Substitutions in a nanobody modelled against BenM

The target is the HTH-type transcriptional regulator BenM, from Pseudomonadota.

Target sequence: MQSNFLELVKVFVEIVDAGSLTRAAENLRMHRPAVTRALQQLEHSNGVRLLQRTTRQIYLTPEGKDFYHRSKP

Starting nanobody, numbered sequentially along the chain: QVQLVESGGGLVQPGGSLRLSCAASGFTFSSSVMGWFRQDPGKEREFVAALNDPLGSTAYADSVKGRFTISRDNAKNTLYLQMNNPKPEDTAVYYCARLRRFSSRLTVSDVDYWGQGTQVTVSS

This is the structural model for those sequences.
């Protein structure tokens, strides 16, 4: 198992809880590109898309909703 | 500049209904976690309701569950609180708030911007 998997999951959960990648980056004190890369790494390792993005908002895919509920303590 | 302007407060009879509105500007409303808090005279502000679009989830204080409904209209940049069957204990100043994050247990420490407040008085 990758040593950073739990860190990727924490970033994903924060993206959902904060409502945007930008707000998640602020809350986690991370640079925005690092938040994007963490999300992409998590999606790649699971073989699914967890989020869909438009210009103005994000929303969870069905797979993303399931993953979120399994990951939230 | 972030602005949150509440409206729709006033006097309501117990068992009636009232809808509060919050006009938002100065930020991307549709990607923000929004909520309502209220303050009784002489007490700290307390959580009422919150909404998170990506999750499609809402949270409510136990005292208002089943009576109040939070919603939003992203086209109008407006947050709503529908107050059905209000009780005298719901009398308070109601504040629109932008939150740093969504959670099932929210306090004033989670708020990064406050509105000016609107008074709701439920007659006894």
């Amino acid at each position: 198992m990758q040593s950073n998997f739990l860190e990727l999951v924490k970033v994903f959960v924060e993206i959902v809880d904060a409502g945007s990648l930008t707000r998640a980056a602020e809350n986690l004190r991370m640079h925005r590109p690092a938040v994007t890369r963490a999300l992409q790494q998590l999606e790649h390792s699971n073989g699914v898309r967890l989020l869909q993005r438009t210009t103005r908002q994000i929303y969870l895919t069905p797979e993303g909703k399931d993953f979120y509920h399994r990951s939230k303590p | 500049q972030v602005q949150l302007v509440e409206s729709g407060g006033g006097l309501v009879q117990p068992g009636g209904s009232l809808r509060l509105s919050c006009a938002a500007s100065g930020f991307t409303f549709s990607s923000s976690v929004m909520g309502w808090f209220r303050q009784d005279p002489g007490k700290e502000r307390e959580f009422v309701a919150a909404l998170n679009d990506p999750l499609g989830s809402t949270a409510y204080a136990d005292s208002v569950k089943g009576r109040f409904t939070i919603s939003r209209d992203n086209a109008k940049n407006t947050l709503y609180l529908q107050m059905n069957n209000p009780k005298p204990e719901d009398t308070a100043v109601y504040y629109c708030a932008r939150l740093r994050r969504f959670s099932s247990r929210l306090t004033v420490s989670d708020v990064d911007y406050w509105g000016q407040g609107t008074q709701v008085t439920v007659s006894s």

All structures and changes in binding described here were computed, and none was measured.

The first design made the substitution P54I in the nanobody's CDR2, where Pro54 rested against the target's Gly19 and Ile58. Predicted affinity increased greatly. Ile54 kept those neighbours and also reached the target's Val16 and Leu60, so the larger branched side chain probably covered this nonpolar patch more completely. P54I was carried forward.

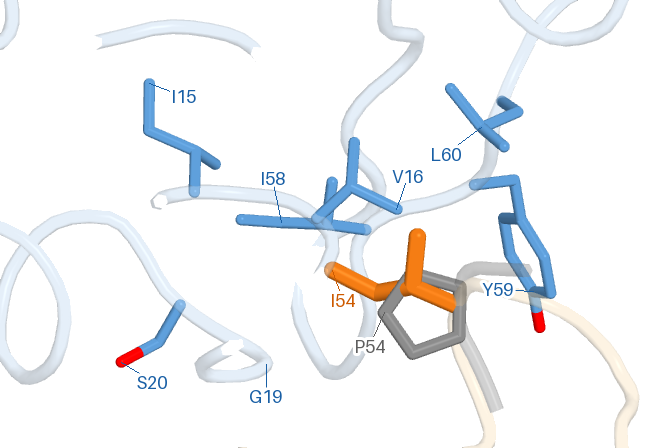
P54I beside target residues including Val16, Gly19, Ile58 and Leu60, with the old side chain gray, the new one orange and the target blue. Throughout, dashed lines are the polar contacts of just the one model drawn; only those that persist from model to model count as bonds in the text.

Next came N52R+R100K. Asn52, in CDR2, made a hydrogen bond to the backbone of the target's Val16, while Arg100, in CDR3, used its own backbone to bond with the target's Asn27. Computed binding was essentially unchanged. Both bonds survived, and Arg52 added a salt bridge to the target's Asp17 and a hydrogen bond to its Tyr68. The binder's Leu55 gained contact with target Leu60 and Lys65, while Ile54 left target Gly19. Exposed polar contacts compete with water, which may be why these brought no net gain. Neither substitution was kept.

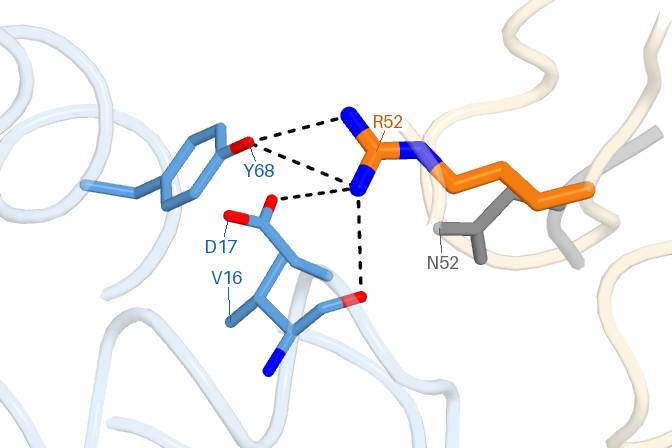
N52R with the target's Val16, Asp17 and Tyr68.

R98K+R101K exchanged two CDR3 arginines for lysines. Arg98 sat near the like-charged Arg23 of the target, and Arg101 formed a salt bridge with target Glu14 while lying against Asp17. Predicted affinity fell sharply, and the nanobody could no longer be placed reliably. Since the charges were preserved, arginine's reach or its flat, hydrogen-bonding guanidinium group may have mattered at one or both positions. The P54I design remained the best so far.

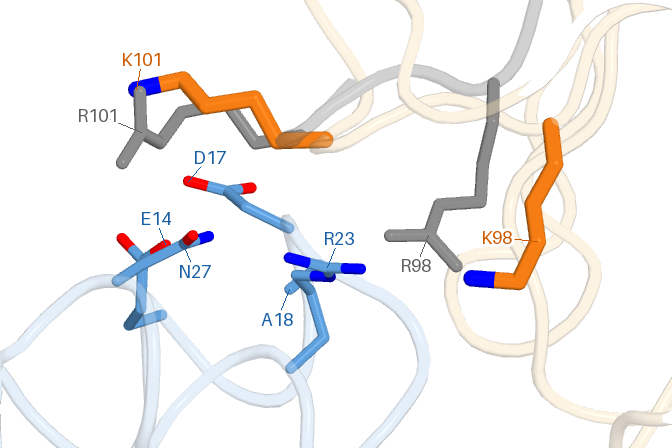
R98K+R101K near the target's Glu14, Asp17 and Arg23.

In S31D+D53P, the CDR1 residue Ser31 had only grazed the target's Ala18, Gly19, Ser20 and Arg23, and Asp53 in CDR2 had no consistent partner. The predicted effect was positive. Asp31 settled against target Ser20 and Pro53 against Gly19, while the binder's Ile54 and Leu55 picked up target Ile15 and Leu60, respectively. Proline may have steadied CDR2, and aspartate may have suited the neighbourhood of Arg23, but their contributions could not be separated. Both were carried forward.

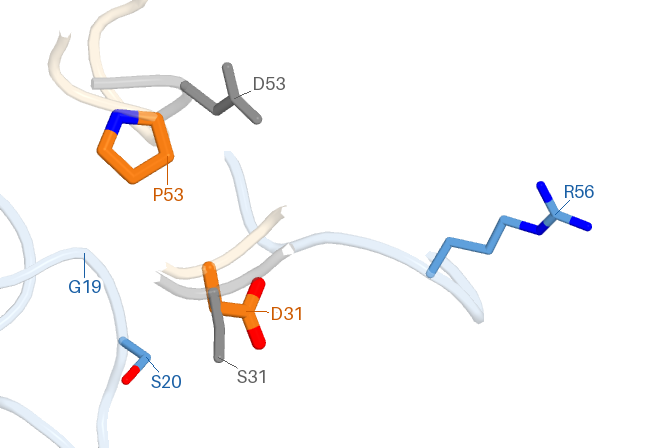
S31D+D53P with the target's Gly19, Ser20 and Arg56.

N52S+L55R altered two CDR2 residues: Asn52, which bonded to the target's Val16 backbone, and Leu55, which lay against target Val16, Leu60 and Tyr68. Computed binding went down a long way. Ser52 merely brushed Val16, and Arg55 found no lasting contact. The binder's Val33 also lost target Ala18, and Ile54 lost Leu60. Serine was probably too short to make the bond, and a charged arginine was a poor replacement on a nonpolar surface. The pair was discarded.

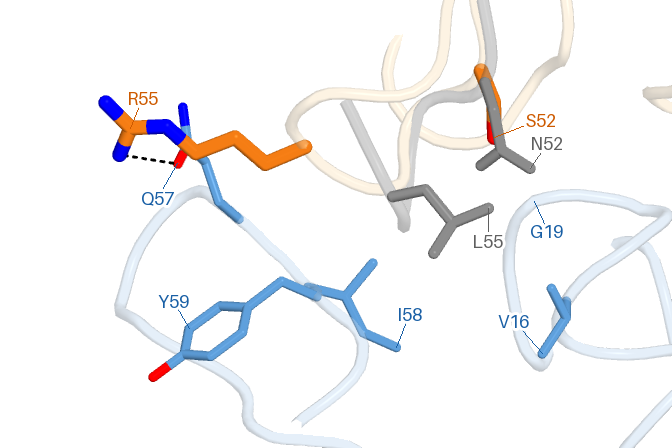
N52S+L55R near the target's Val16, Gln57, Ile58 and Tyr59, with the earlier binder superimposed on the new pose.

I54V+R101S shortened two side chains. Ile54 was then touching the target's Ile15, Val16, Gly19, Tyr59 and Leu60, and Arg101 still paired with target Glu14 and leaned on Asp17. Predicted affinity was lower. Val54 stayed on much the same patch, trading Ile15 and Tyr59 for Ile58, but the binder's Pro53 came away from Gly19. Ser101 touched target Asp17 and Ala18 without any salt bridge. Either the missing charge pair or the smaller nonpolar side chain could explain the decline, and neither substitution was retained.

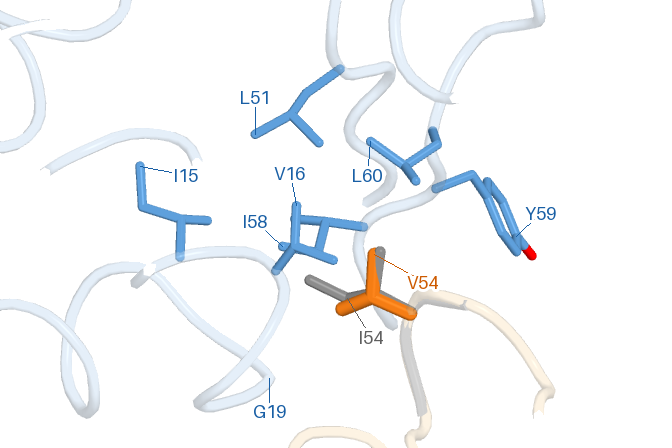
I54V among target residues including Ile15, Val16, Gly19, Ile58 and Leu60.

The next design was S30R+N52L. Ser30 in CDR1 made only glancing contact with the target's Arg56, and Asn52 held its bond to the Val16 backbone. There was a large decrease in predicted affinity. Arg30 reached target Gln57, and Leu52 lay against Val16 with no side-chain group able to hydrogen bond. The binder's Asp31, Pro53 and Ile54 lost target Ser20, Gly19 and Ile15, respectively, suggesting that the loops had shifted. The best design so far still carried P54I+S31D+D53P.

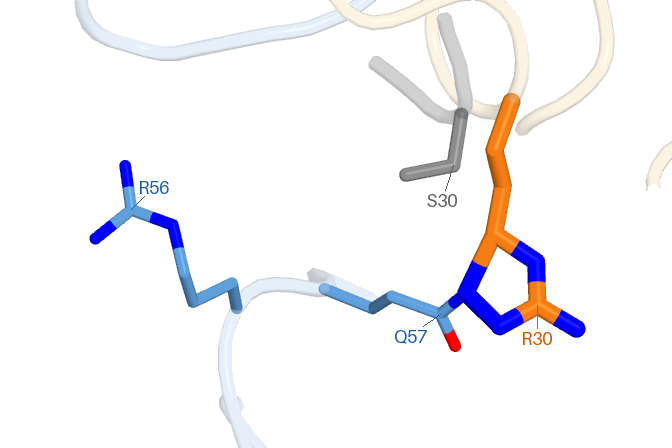
S30R beside the target's Arg56 and Gln57.

S57R+F102L changed Ser57 in CDR2, which had no regular contact with the target, and Phe102 in CDR3, which shared a main-chain hydrogen bond with target Asp17. Computed binding went up. Arg57 lay against target Val16 and hydrogen bonded to Tyr68, and Leu102 preserved the main-chain bond. Elsewhere, the binder's Asp31 gained a backbone bond with Ser20, Asn52 bonded to the Asp17 backbone and Arg98 rested against Arg23, although Leu55 left Leu60. Arginine's long reach from an idle position was a plausible source of the gain, but it was not tested alone. Both substitutions were kept.

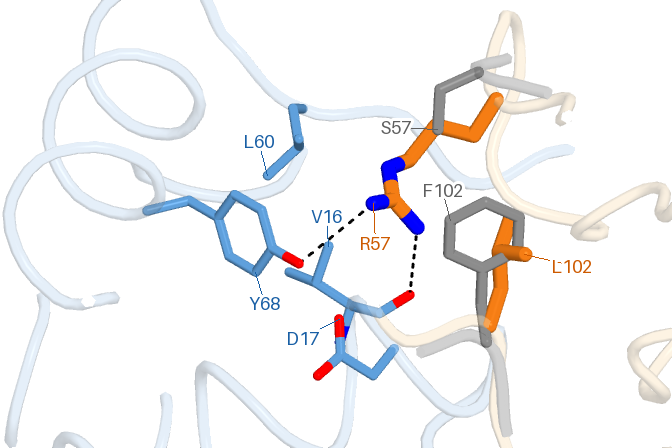
S57R+F102L with the target's Val16, Asp17, Leu60 and Tyr68.

L55V+L102Q followed. At this stage both leucines engaged the target through main-chain hydrogen bonds, Leu55 with Ile58 and Leu102 with Asp17. Predicted affinity increased. Both bonds persisted, and Val55 also nestled against target Gln57 and Tyr59, while the binder's Asn52 gave up its bond to Asp17. Valine favors an extended backbone, which may have suited pairing with the target's strand, and glutamine may have been more comfortable than leucine facing water. This became the best design so far.

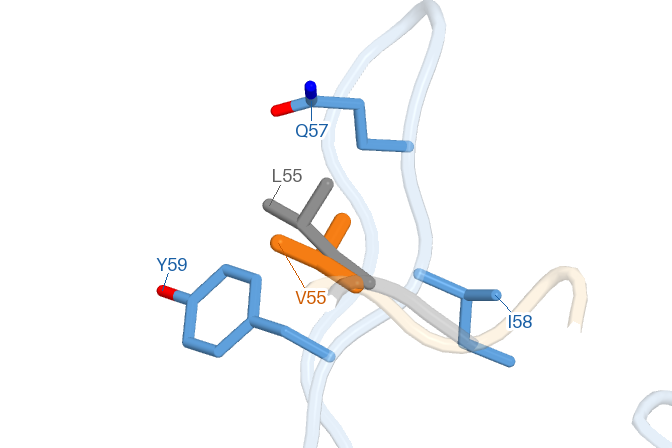
L55V alongside the target's Gln57, Ile58 and Tyr59.

S32F+R57W introduced two aromatic residues. Ser32 in CDR1 just skimmed the target's Arg23. The binder's Arg57 now lay against target Val16 and Tyr68, hydrogen bonded to that tyrosine and formed a salt bridge with Asp17. The predicted effect was strongly negative, and no dependable binding arrangement emerged. Tryptophan could not have supplied the salt bridge, and phenylalanine may have crowded CDR1, though there was no trustworthy structure to confirm either cause. Both were dropped.

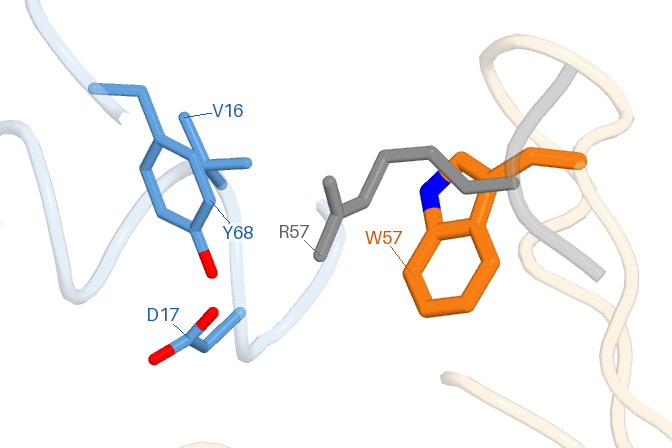
R57W, superimposed on the earlier design's pose, with the target's Val16, Asp17 and Tyr68.

N52L was then made by itself, replacing the asparagine that bonded to the backbone of target Val16. Predicted affinity was much lower, and the modelled complex became uncertain. Leucine is close to asparagine in size but has no polar group, so the likely cause was the lost hydrogen bond. That reading fitted the earlier designs, in which arginine kept the bond and was tolerated, whereas serine lost it and accompanied a large fall. Asn52 stayed.

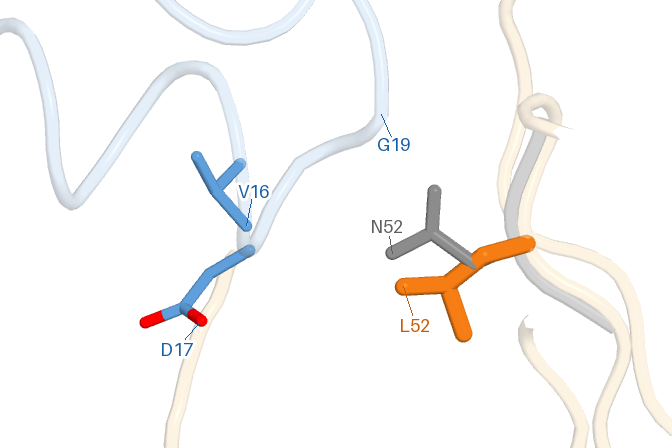
N52L, superimposed on the earlier design's pose, near the target's Val16, Asp17 and Gly19.

In D31Q+Q102H, Asp31 had been touching target Ser20 and bonding to it through the binder's backbone, and Gln102 had its main-chain bond with target Asp17. Computed binding went down. All these contacts remained, and Gln31 even added a hydrogen bond to target Thr22, so the contacts did not explain the result. Removing a negative charge near the target's Arg23 was one possibility, and a poorer fit of histidine was another. The design was set aside.

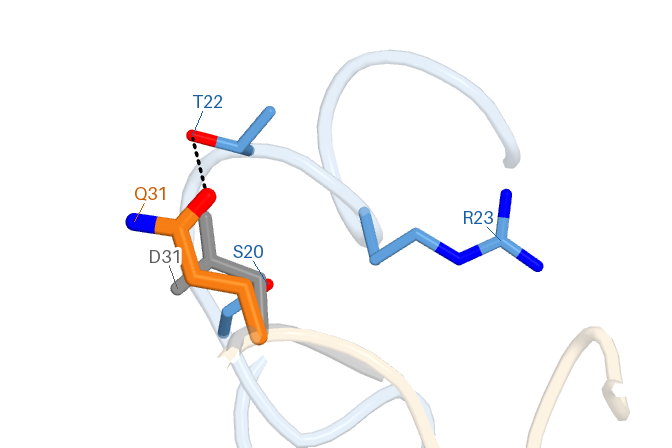
D31Q with the target's Ser20, Thr22 and Arg23.

I54L+V55F returned to CDR2. Ile54 touched the target's Val16, Gly19 and Tyr59, while Val55 touched Gln57 and Tyr59 and paired with the Ile58 main chain. Predicted affinity decreased steeply. Leu54 left Val16 and reached target Ile15, Leu51 and Ile58. Phe55 lay against Val16, Leu60, Tyr68 and His69, with the main-chain bond gone, and the binder's Arg57 no longer rested on Val16 or Tyr68. The ring seemed to have taken over the arginine's surface at the expense of strand pairing, though Leu54 may have contributed. Neither was adopted.

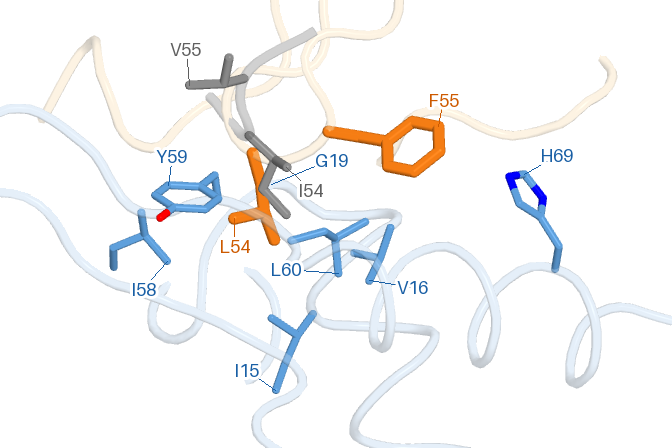
I54L+V55F among target residues including Val16, Ile58, Tyr59, Leu60 and His69.

P53W replaced the CDR2 proline that rested on target Gly19. Computed binding dropped heavily, and the nanobody's position on the target became unclear. Glycine has no side chain and lets a partner approach closely, so there was probably no room for an indole ring. Losing proline's restraint on the loop may also have hurt. Pro53 was retained.

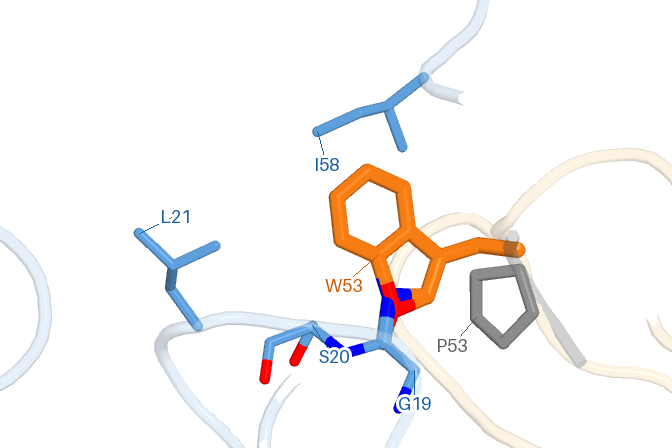
P53W with the target's Gly19, Ser20, Leu21 and Ile58.

I54L+R101L put leucine in place of Ile54, which touched target Val16, Gly19 and Tyr59, and of Arg101, which bridged to target Glu14 and lay against Asp17. Predicted affinity was far lower, with no reliable model of the complex. Leucine at 101 would have offered nothing to those acidic residues, and at 54 its different branching may have fitted less well. Neither was tested singly, so the cause stayed ambiguous. The best design so far was unchanged.

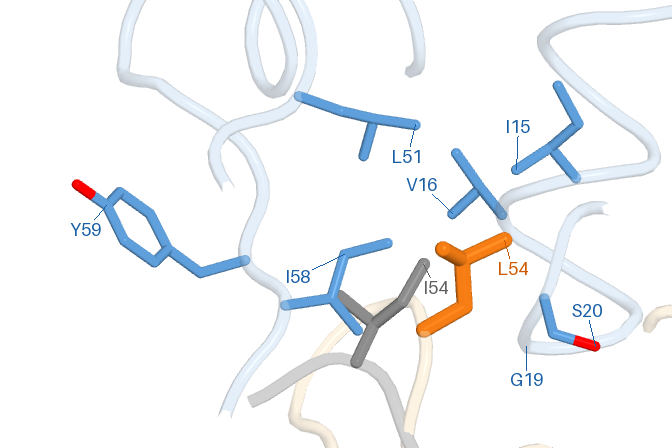
I54L, superimposed on the earlier design's pose, near target residues including Val16, Gly19, Ile58 and Tyr59.

D31I+V55Y changed the aspartate that contacted target Ser20 and the valine that ran alongside target Gln57, Ile58 and Tyr59. The predicted effect was large and negative. Ile31 made only faint contacts around Ser20, and Tyr55 had no stable partner. The binder's Arg57 lost its salt bridge to Asp17 and its close fit against Tyr68, and Arg98 drew away from Arg23. As with phenylalanine, a ring at 55 coincided with the loss of strand pairing, although the nonpolar residue at 31 could have shared responsibility. The pair was rejected.

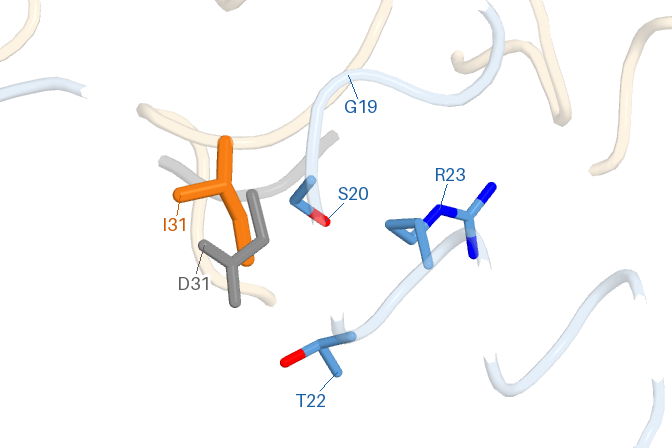
D31I beside the target's Gly19, Ser20, Thr22 and Arg23.

L99Y+R100M altered neighbouring CDR3 residues whose backbones made hydrogen bonds, Leu99 with target Arg23 and Arg100 with target Asn27. Computed binding went down markedly, and no convincing complex was found. Backbone bonds need not depend on the side chain, so these contacts offered no direct explanation. Tyrosine's bulk may have reshaped the loop, or the charge at 100, which the earlier lysine had preserved, may have mattered. Neither substitution was kept.

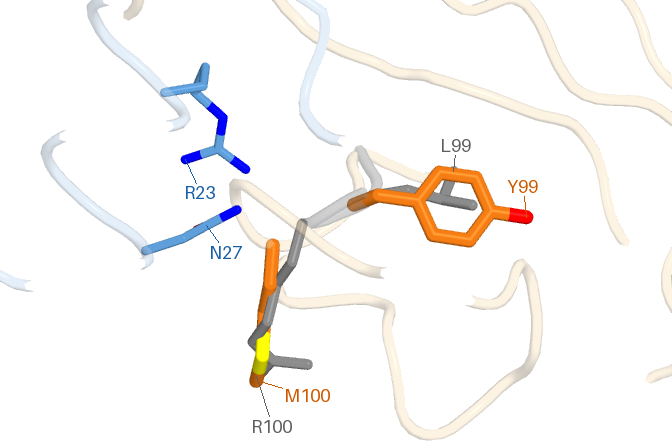
L99Y+R100M, superimposed on the earlier design's pose, with the target's Arg23 and Asn27.

The best design overall was the one completed by L55V+L102Q, which differed from the start by S31D+D53P+P54I+L55V+S57R+F102Q. Its predicted affinity was much higher than that of the starting nanobody, and its interface was modelled with confidence.

Final sequence: QVQLVESGGGLVQPGGSLRLSCAASGFTFSDSVMGWFRQDPGKEREFVAALNPIVGRTAYADSVKGRFTISRDNAKNTLYLQMNNPKPEDTAVYYCARLRRQSSRLTVSDVDYWGQGTQVTVSS

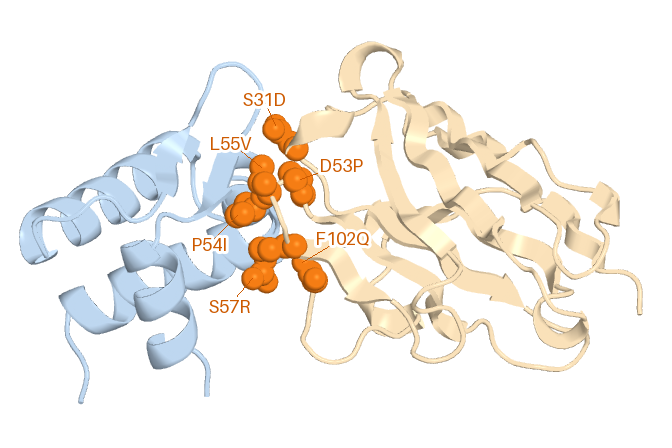
The whole final complex, with the target pale blue, the nanobody pale orange and the side chains that differ from the start shown as orange spheres.

Against BenM, the predictions favored an interface built around a closely fitted CDR2. Binder position 52 needed a polar side chain able to reach the target's Val16 backbone, and isoleucine at 54 suited the patch around Val16, Gly19 and Tyr59. These had the firmest support, along with proline over tryptophan at 53, because each position was changed singly. Paired substitutions pointed to a compact valine at 55, lying along the target's strand at Ile58, and an arginine at 57, reaching Asp17 and Tyr68.

Outside CDR2, the favored design placed Asp31 against the target's Ser20, Val33 against Ala18, Arg101 opposite Glu14 and Asp17, and Asp112 opposite Arg23, although positions 33 and 112 were never varied. Its CDR3 backbone at 99, 100 and 102 bonded to target Arg23, Asn27 and Asp17, with several side chains tolerated at 102. The predictions argued against leucine at 52 and tryptophan at 53 and, less directly, against aromatic rings at 32, 55, 57 or 99, arginine at 55, leucine at 54 and replacing Asp31 or Arg101. Extra contacts alone did not ensure higher predicted affinity, and the favored designs were those that improved the fit while keeping the main backbone hydrogen bonds.